The surface that the binder covered on its target, a nucleotidyltransferase domain-containing protein, comprised a stretch of helix and nearby loops. It combined exposed leucine and aromatic side chains with several aspartates, and the 86-residue minibinder faced it with two helices.

Target sequence: MLEPAREYRIRLEQKLGSRLIEVRVFGSRARGDARPDSDLDLFVLVDRADRATRNLATDVATDLNLERGFDPYLAPLVMDRVEFDDLRRRERRLVRDIVNEGIPV

Starting binder sequence: SEEKMLKILEASVEKQTKEAAKGPSPKVIRMAGQIADKLLKIKDKKSPLFKKVRKKLINFLNEDLKKYPPDSSEARELRRQLRALN

All structures and binding outcomes here came from computational prediction, and none was measured experimentally. Each trial made one mutation in the parent sequence, the best binder up to that point.

## Trial 1: position 16

The mutation was glutamine 16 to leucine, in the binder's first helix, where the glutamine had only grazed target Phe70. The binder was now predicted to bind more readily, and Leu16 was carried forward. The leucine made no lasting target contact, although binder Lys15 settled against target Gly69 and binder Gln34 left Phe70. The benefit may have been indirect, since leucine favors helices.

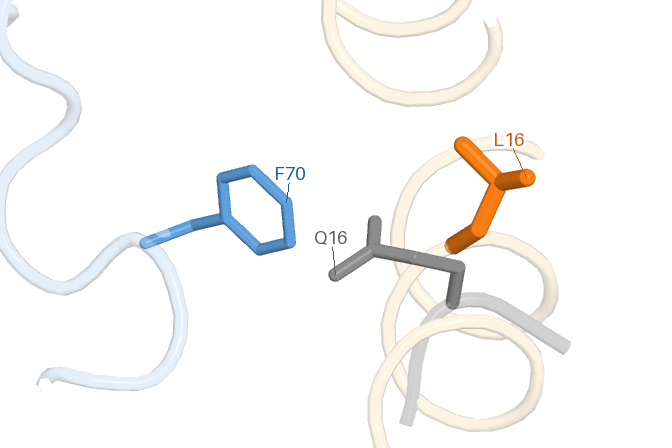
Glutamine 16 to leucine near target Phe70, with the old side chain gray, the new one orange and target residues blue. Only one of the repeated predictions is pictured each time, with dashes for its possible hydrogen bonds; only those that persist from model to model count as bonds in the text.

## Trial 2: position 31

Methionine 31 to lysine changed a second-helix residue that had rested on target Phe70 and Tyr73. Compared with the parent sequence, it produced tighter predicted binding and was kept. Lysine touched the same rings, while binder Lys27 lost target Asp39 and Tyr73, and binder Lys15 lay less closely against Gly69. Lysine's hydrocarbon stem probably replaced methionine's while its charge suited the acidic surroundings.

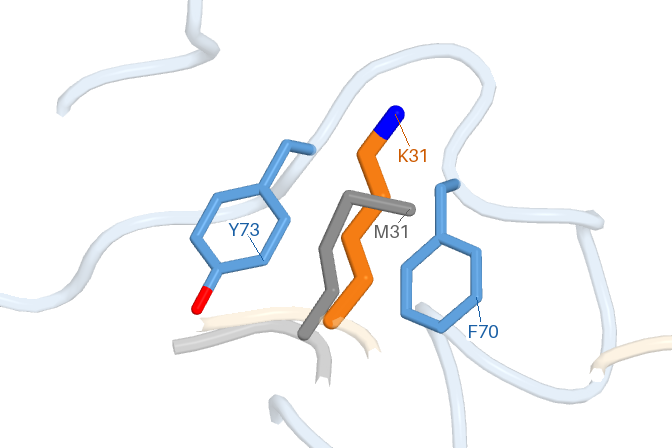
Methionine 31 to lysine, with target Phe70 and Tyr73.

## Trial 3: position 34

Glutamine 34 to leucine replaced a second-helix amide that had hydrogen-bonded to target Thr62, Asn65 and Tyr73. Predicted binding suffered greatly, and the mutation was discarded. Leucine lay against Asn65, Phe70 and Tyr73 but could not hydrogen-bond, so it probably left polar target groups covered without a partner.

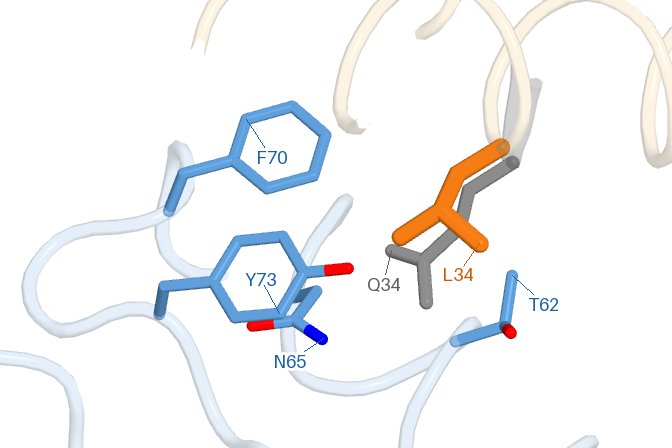
Glutamine 34 to leucine, with target Thr62, Asn65, Phe70 and Tyr73.

## Trial 4: position 8

Isoleucine 8 to phenylalanine enlarged a first-helix side chain that had leaned on target Leu66. This weakened predicted affinity, so isoleucine stayed. The ring met target Glu67 instead, apparently trading a good hydrophobic match for a charged neighbor.

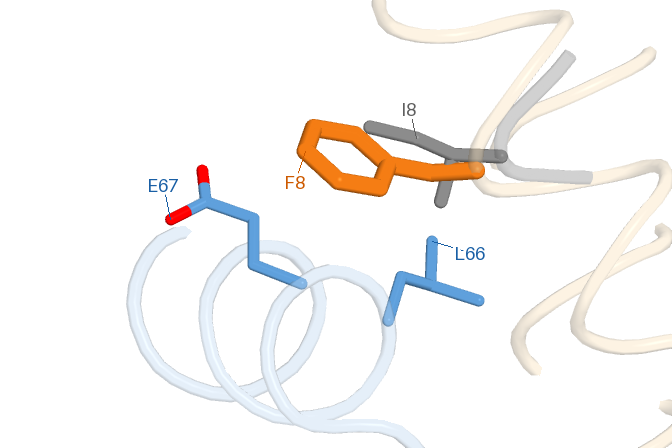
Isoleucine 8 to phenylalanine, with target Leu66 and Glu67.

## Trial 5: position 9

Leucine 9 to alanine shortened the next residue, which had also touched target Leu66. With the parent sequence as the baseline, computed affinity stayed about level, and the mutation was not adopted. Alanine no longer reached the target, suggesting that this contact contributed little.

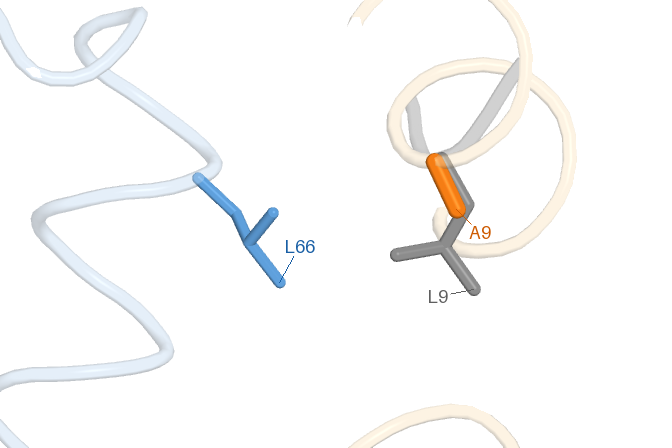
Leucine 9 to alanine, with target Leu66.

## Trial 6: position 30

Arginine 30 to tyrosine altered a second-helix residue that had formed a salt bridge with target Asp39 and lain against Tyr73. Binding was expected to decrease sharply, and arginine was retained. Tyrosine only brushed Tyr73, and binder Gln34 lost its hold on that ring too. Binder Lys27 picked up Asp39, but this apparently could not compensate.

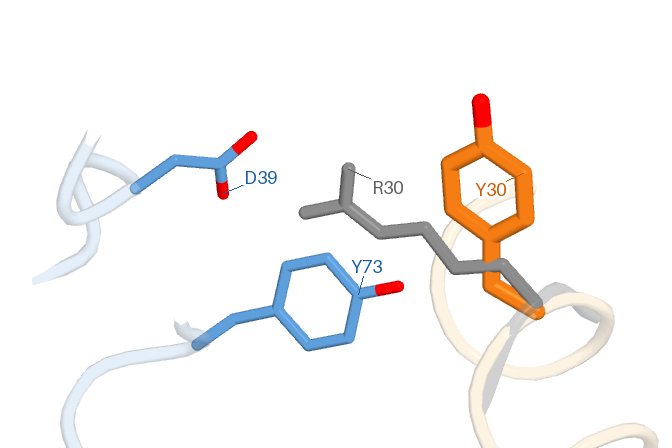
Arginine 30 to tyrosine, with target Asp39 and Tyr73.

## Trial 7: position 30

Arginine 30 to aspartate reversed the charge that had paired with target Asp39 beside Tyr73. The binder was predicted to bind less readily, so the parent sequence stood. Aspartate scarcely reached Tyr73. Binder Lys27 moved from the target's Asp37 backbone to Asp39 and Tyr73, and binder Gln34 also rearranged. Losing arginine's contacts probably mattered more than repulsion, since neutral tyrosine had fared worse.

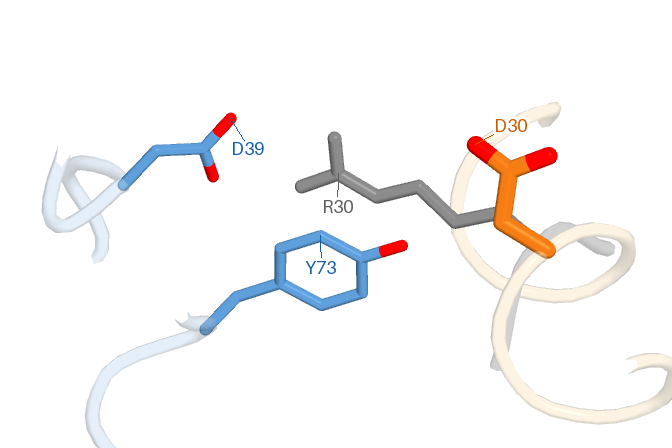
Arginine 30 to aspartate, with target Asp39 and Tyr73.

## Trial 8: position 30

Arginine 30 to lysine preserved the positive charge of the residue that had engaged target Asp39 and Tyr73. Relative to the parent sequence, it gave looser modelled binding and was dropped. Lysine kept both the salt bridge and the ring contact, so the contacts did not explain the decline. Arginine's flat guanidinium group may have fitted these partners better.

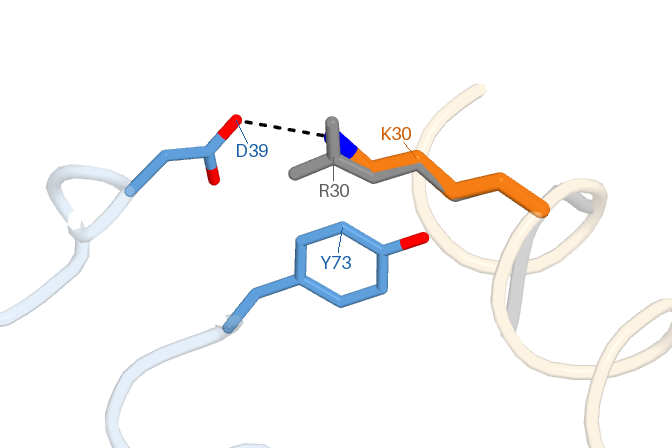
Arginine 30 to lysine, with target Asp39 and Tyr73.

## Trial 9: position 31

Lysine 31 to alanine trimmed the side chain that had spanned target Phe70 and Tyr73. Predicted binding suffered badly, and lysine remained. Alanine reached only Phe70. Binder Lys27 shifted from target Asp37 to Phe70, binder Ile8 left Leu66, and binder Lys15 lost its hydrogen bond to Gly69. A long side chain, whether methionine or lysine, seemed necessary to seat the binder here.

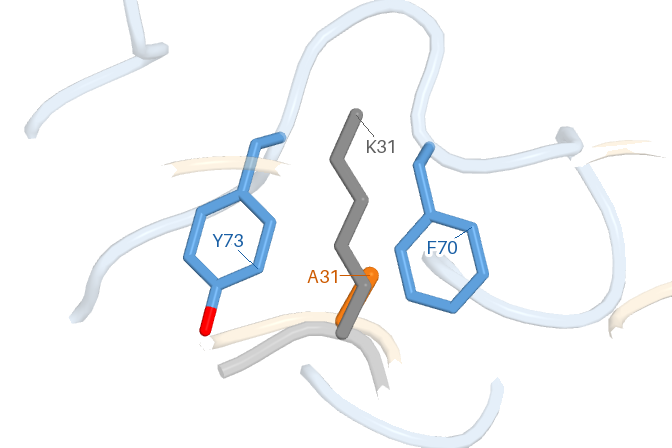
Lysine 31 to alanine, with target Phe70 and Tyr73.

## Trial 10: position 30

Arginine 30 to threonine put a short, branched residue where arginine had contacted target Asp39 and Tyr73. It weakened predicted affinity substantially and was set aside. Threonine hardly met Tyr73, and binder Lys27 gave up its hydrogen bond to the target's Asp37 backbone while gaining Asp39. Arginine's combination of reach, charge and shape again appeared hard to replace.

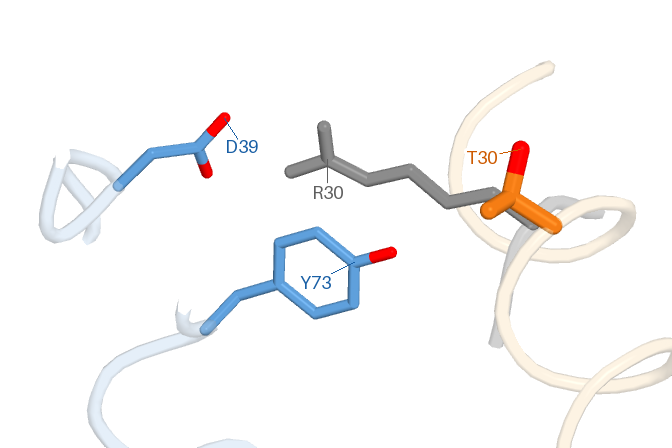
Arginine 30 to threonine, with target Asp39 and Tyr73.

## Trial 11: position 23

Glycine 23 to lysine changed a binder loop residue that had made no persistent target contact. Computed affinity remained near that of the parent sequence, which was retained. Lysine found no partner either, so its charge was presumably too remote to help.

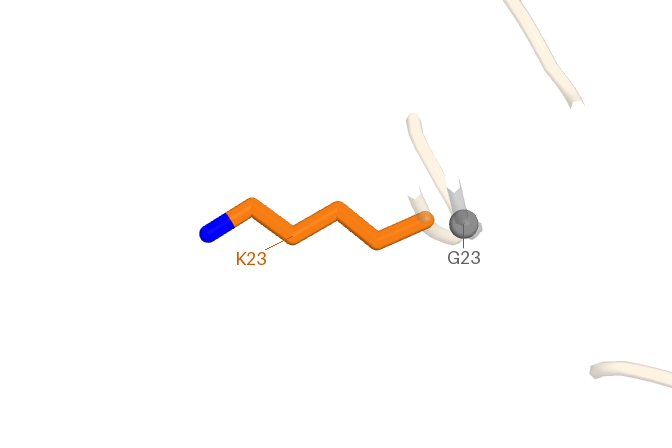
Glycine 23 to lysine, with no target residue near enough to be drawn.

## Trial 12: position 8

Isoleucine 8 to tryptophan placed the largest side chain where isoleucine had touched target Leu66. Binding was expected to fall far below that of the parent sequence, and the mutation was rejected. Like phenylalanine, tryptophan met target Glu67 instead of Leu66. The heavier penalty for the bigger ring suggested limited room beside the leucine.

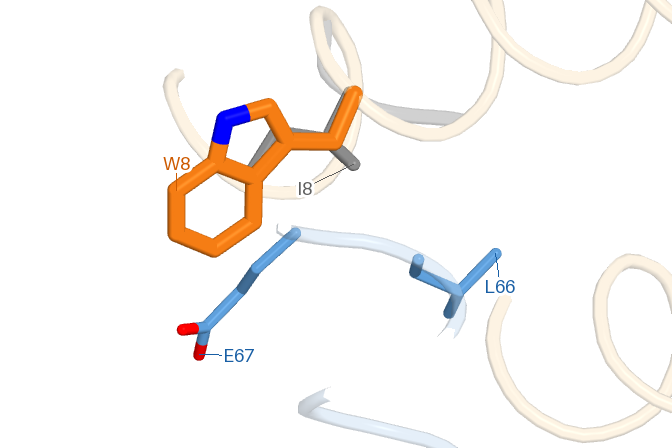
Isoleucine 8 to tryptophan, with target Leu66 and Glu67.

## Trial 13: position 15

Lysine 15 to glycine removed a first-helix side chain that had hydrogen-bonded to the backbone of target Gly69. The binder was predicted to bind much less readily, so lysine stayed. Glycine offered no replacement contact. Both the missing bond and glycine's tendency to destabilize helices could have contributed.

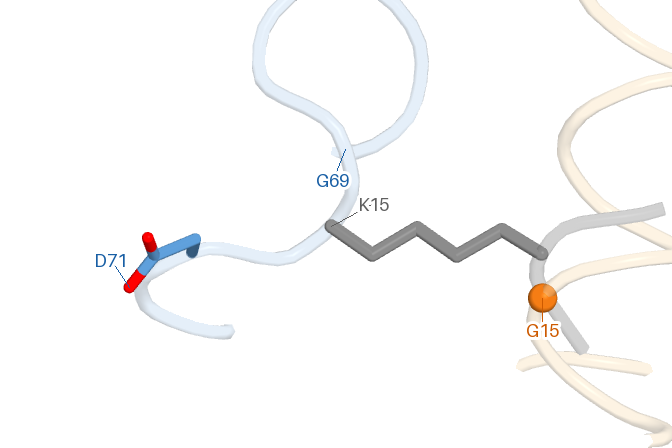
Lysine 15 to glycine, with target Gly69 and Asp71.

## Trial 14: position 12

Serine 12 to asparagine lengthened a first-helix residue that had only skimmed target Leu66 and Phe70. It produced tighter predicted binding, and this variant became the parent sequence. Asparagine nestled against both residues and hydrogen-bonded to the Leu66 backbone. Binder Gln34 regained Phe70 while losing its bond to target Thr62. The amide probably filled a gap and satisfied a backbone group at once.

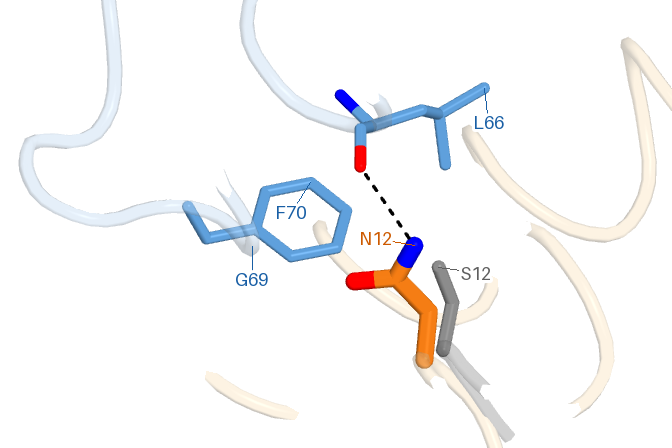
Serine 12 to asparagine, with target Leu66, Gly69 and Phe70.

## Trial 15: position 35

Isoleucine 35 to tyrosine changed a second-helix residue that had sat against target Phe70. Modelled binding suffered severely, and isoleucine was kept. Tyrosine touched Leu66 as well as Phe70, but binder Asn12 lost Phe70, binder Gln34 drew back from Tyr73, and binder Lys27 switched its salt bridge from target Asp37 to Asp39. The ring probably crowded its neighbors out of place.

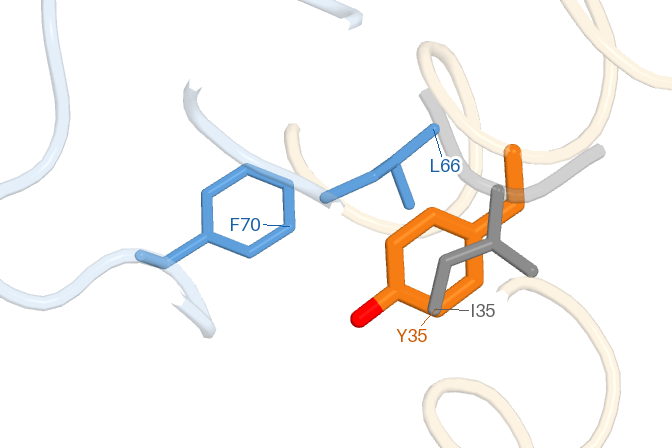
Isoleucine 35 to tyrosine, with target Leu66 and Phe70.

## Trial 16: position 41

Lysine 41 to leucine replaced a second-helix residue that had formed a salt bridge with target Asp59. This left predicted affinity essentially as it was, and the mutation was not carried forward. Leucine did not engage the target. The bridge may have been worth little, as is common for charge pairs exposed to water.

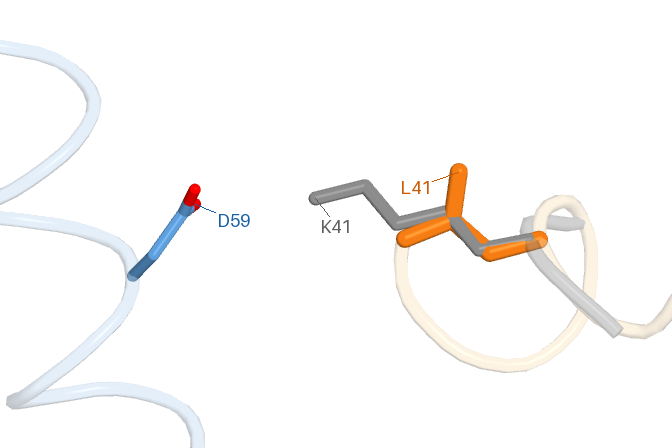
Lysine 41 to leucine, with target Asp59.

## Trial 17: position 41

Lysine 41 to histidine gave target Asp59 a shorter, mostly neutral neighbor in place of its salt-bridge partner. Expected affinity held near baseline, and the parent sequence was unchanged. Histidine also formed no stable contact, supporting the inference that the bridge was dispensable.

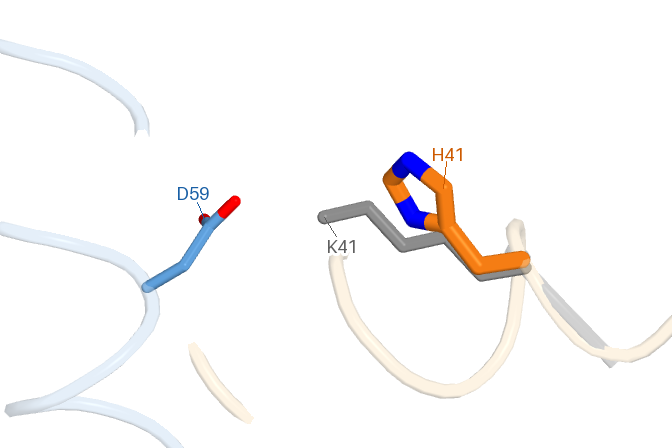
Lysine 41 to histidine, with target Asp59.

## Trial 18: position 12

Asparagine 12 to isoleucine replaced the amide that had touched target Leu66 and Phe70 and bonded to the Leu66 backbone. Binding was expected to decrease greatly, so asparagine stayed. Isoleucine still touched both residues, but the hydrogen bond vanished and binder Ile8 lost Leu66. Hydrophobic bulk apparently could not substitute for a well-placed polar group.

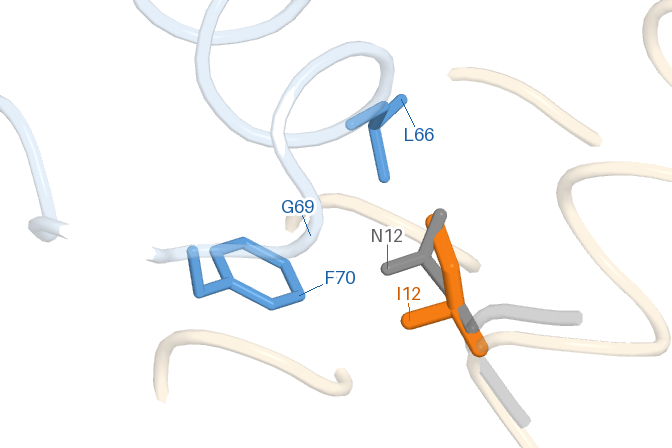
Asparagine 12 to isoleucine, with target Leu66, Gly69 and Phe70.

## What the target favored

The best design combined glutamine 16 to leucine, methionine 31 to lysine and serine 12 to asparagine. It was predicted to bind far better than the starting binder, with a confidently modelled interface.

Final binder sequence: SEEKMLKILEANVEKLTKEAAKGPSPKVIRKAGQIADKLLKIKDKKSPLFKKVRKKLINFLNEDLKKYPPDSSEARELRRQLRALN

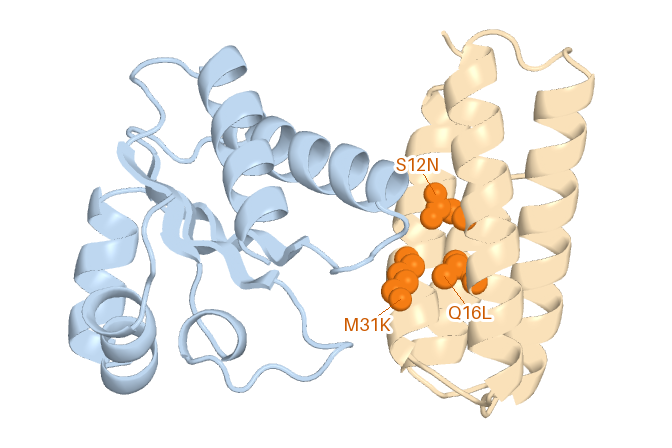
The whole final complex, with the target pale blue, the binder pale orange and side chains that differ from the start as orange spheres.

Around target Leu66, Phe70 and Tyr73, the predictions favored compact hydrophobic side chains at binder positions 8 and 35 and a long one, preferably lysine, at 31. They also favored specific polar partners: binder Asn12 and Lys15 for the target backbone at Leu66 and Gly69, Gln34 for target Asn65 and Tyr73, and Arg30 for target Asp39 and Tyr73. Leucine was preferred at binder position 16 despite lacking direct contact.

Binder Lys27 and Lys38 paired with target Asp37 and Asp63 but were never mutated, while binder positions 9, 23 and 41 tolerated the changes tried. The predictions argued against aromatic rings at binder positions 8 and 35, truncation at 15 and 31, hydrophobic replacements for the amides at 12 and 34, and every substitute tried for Arg30, even lysine.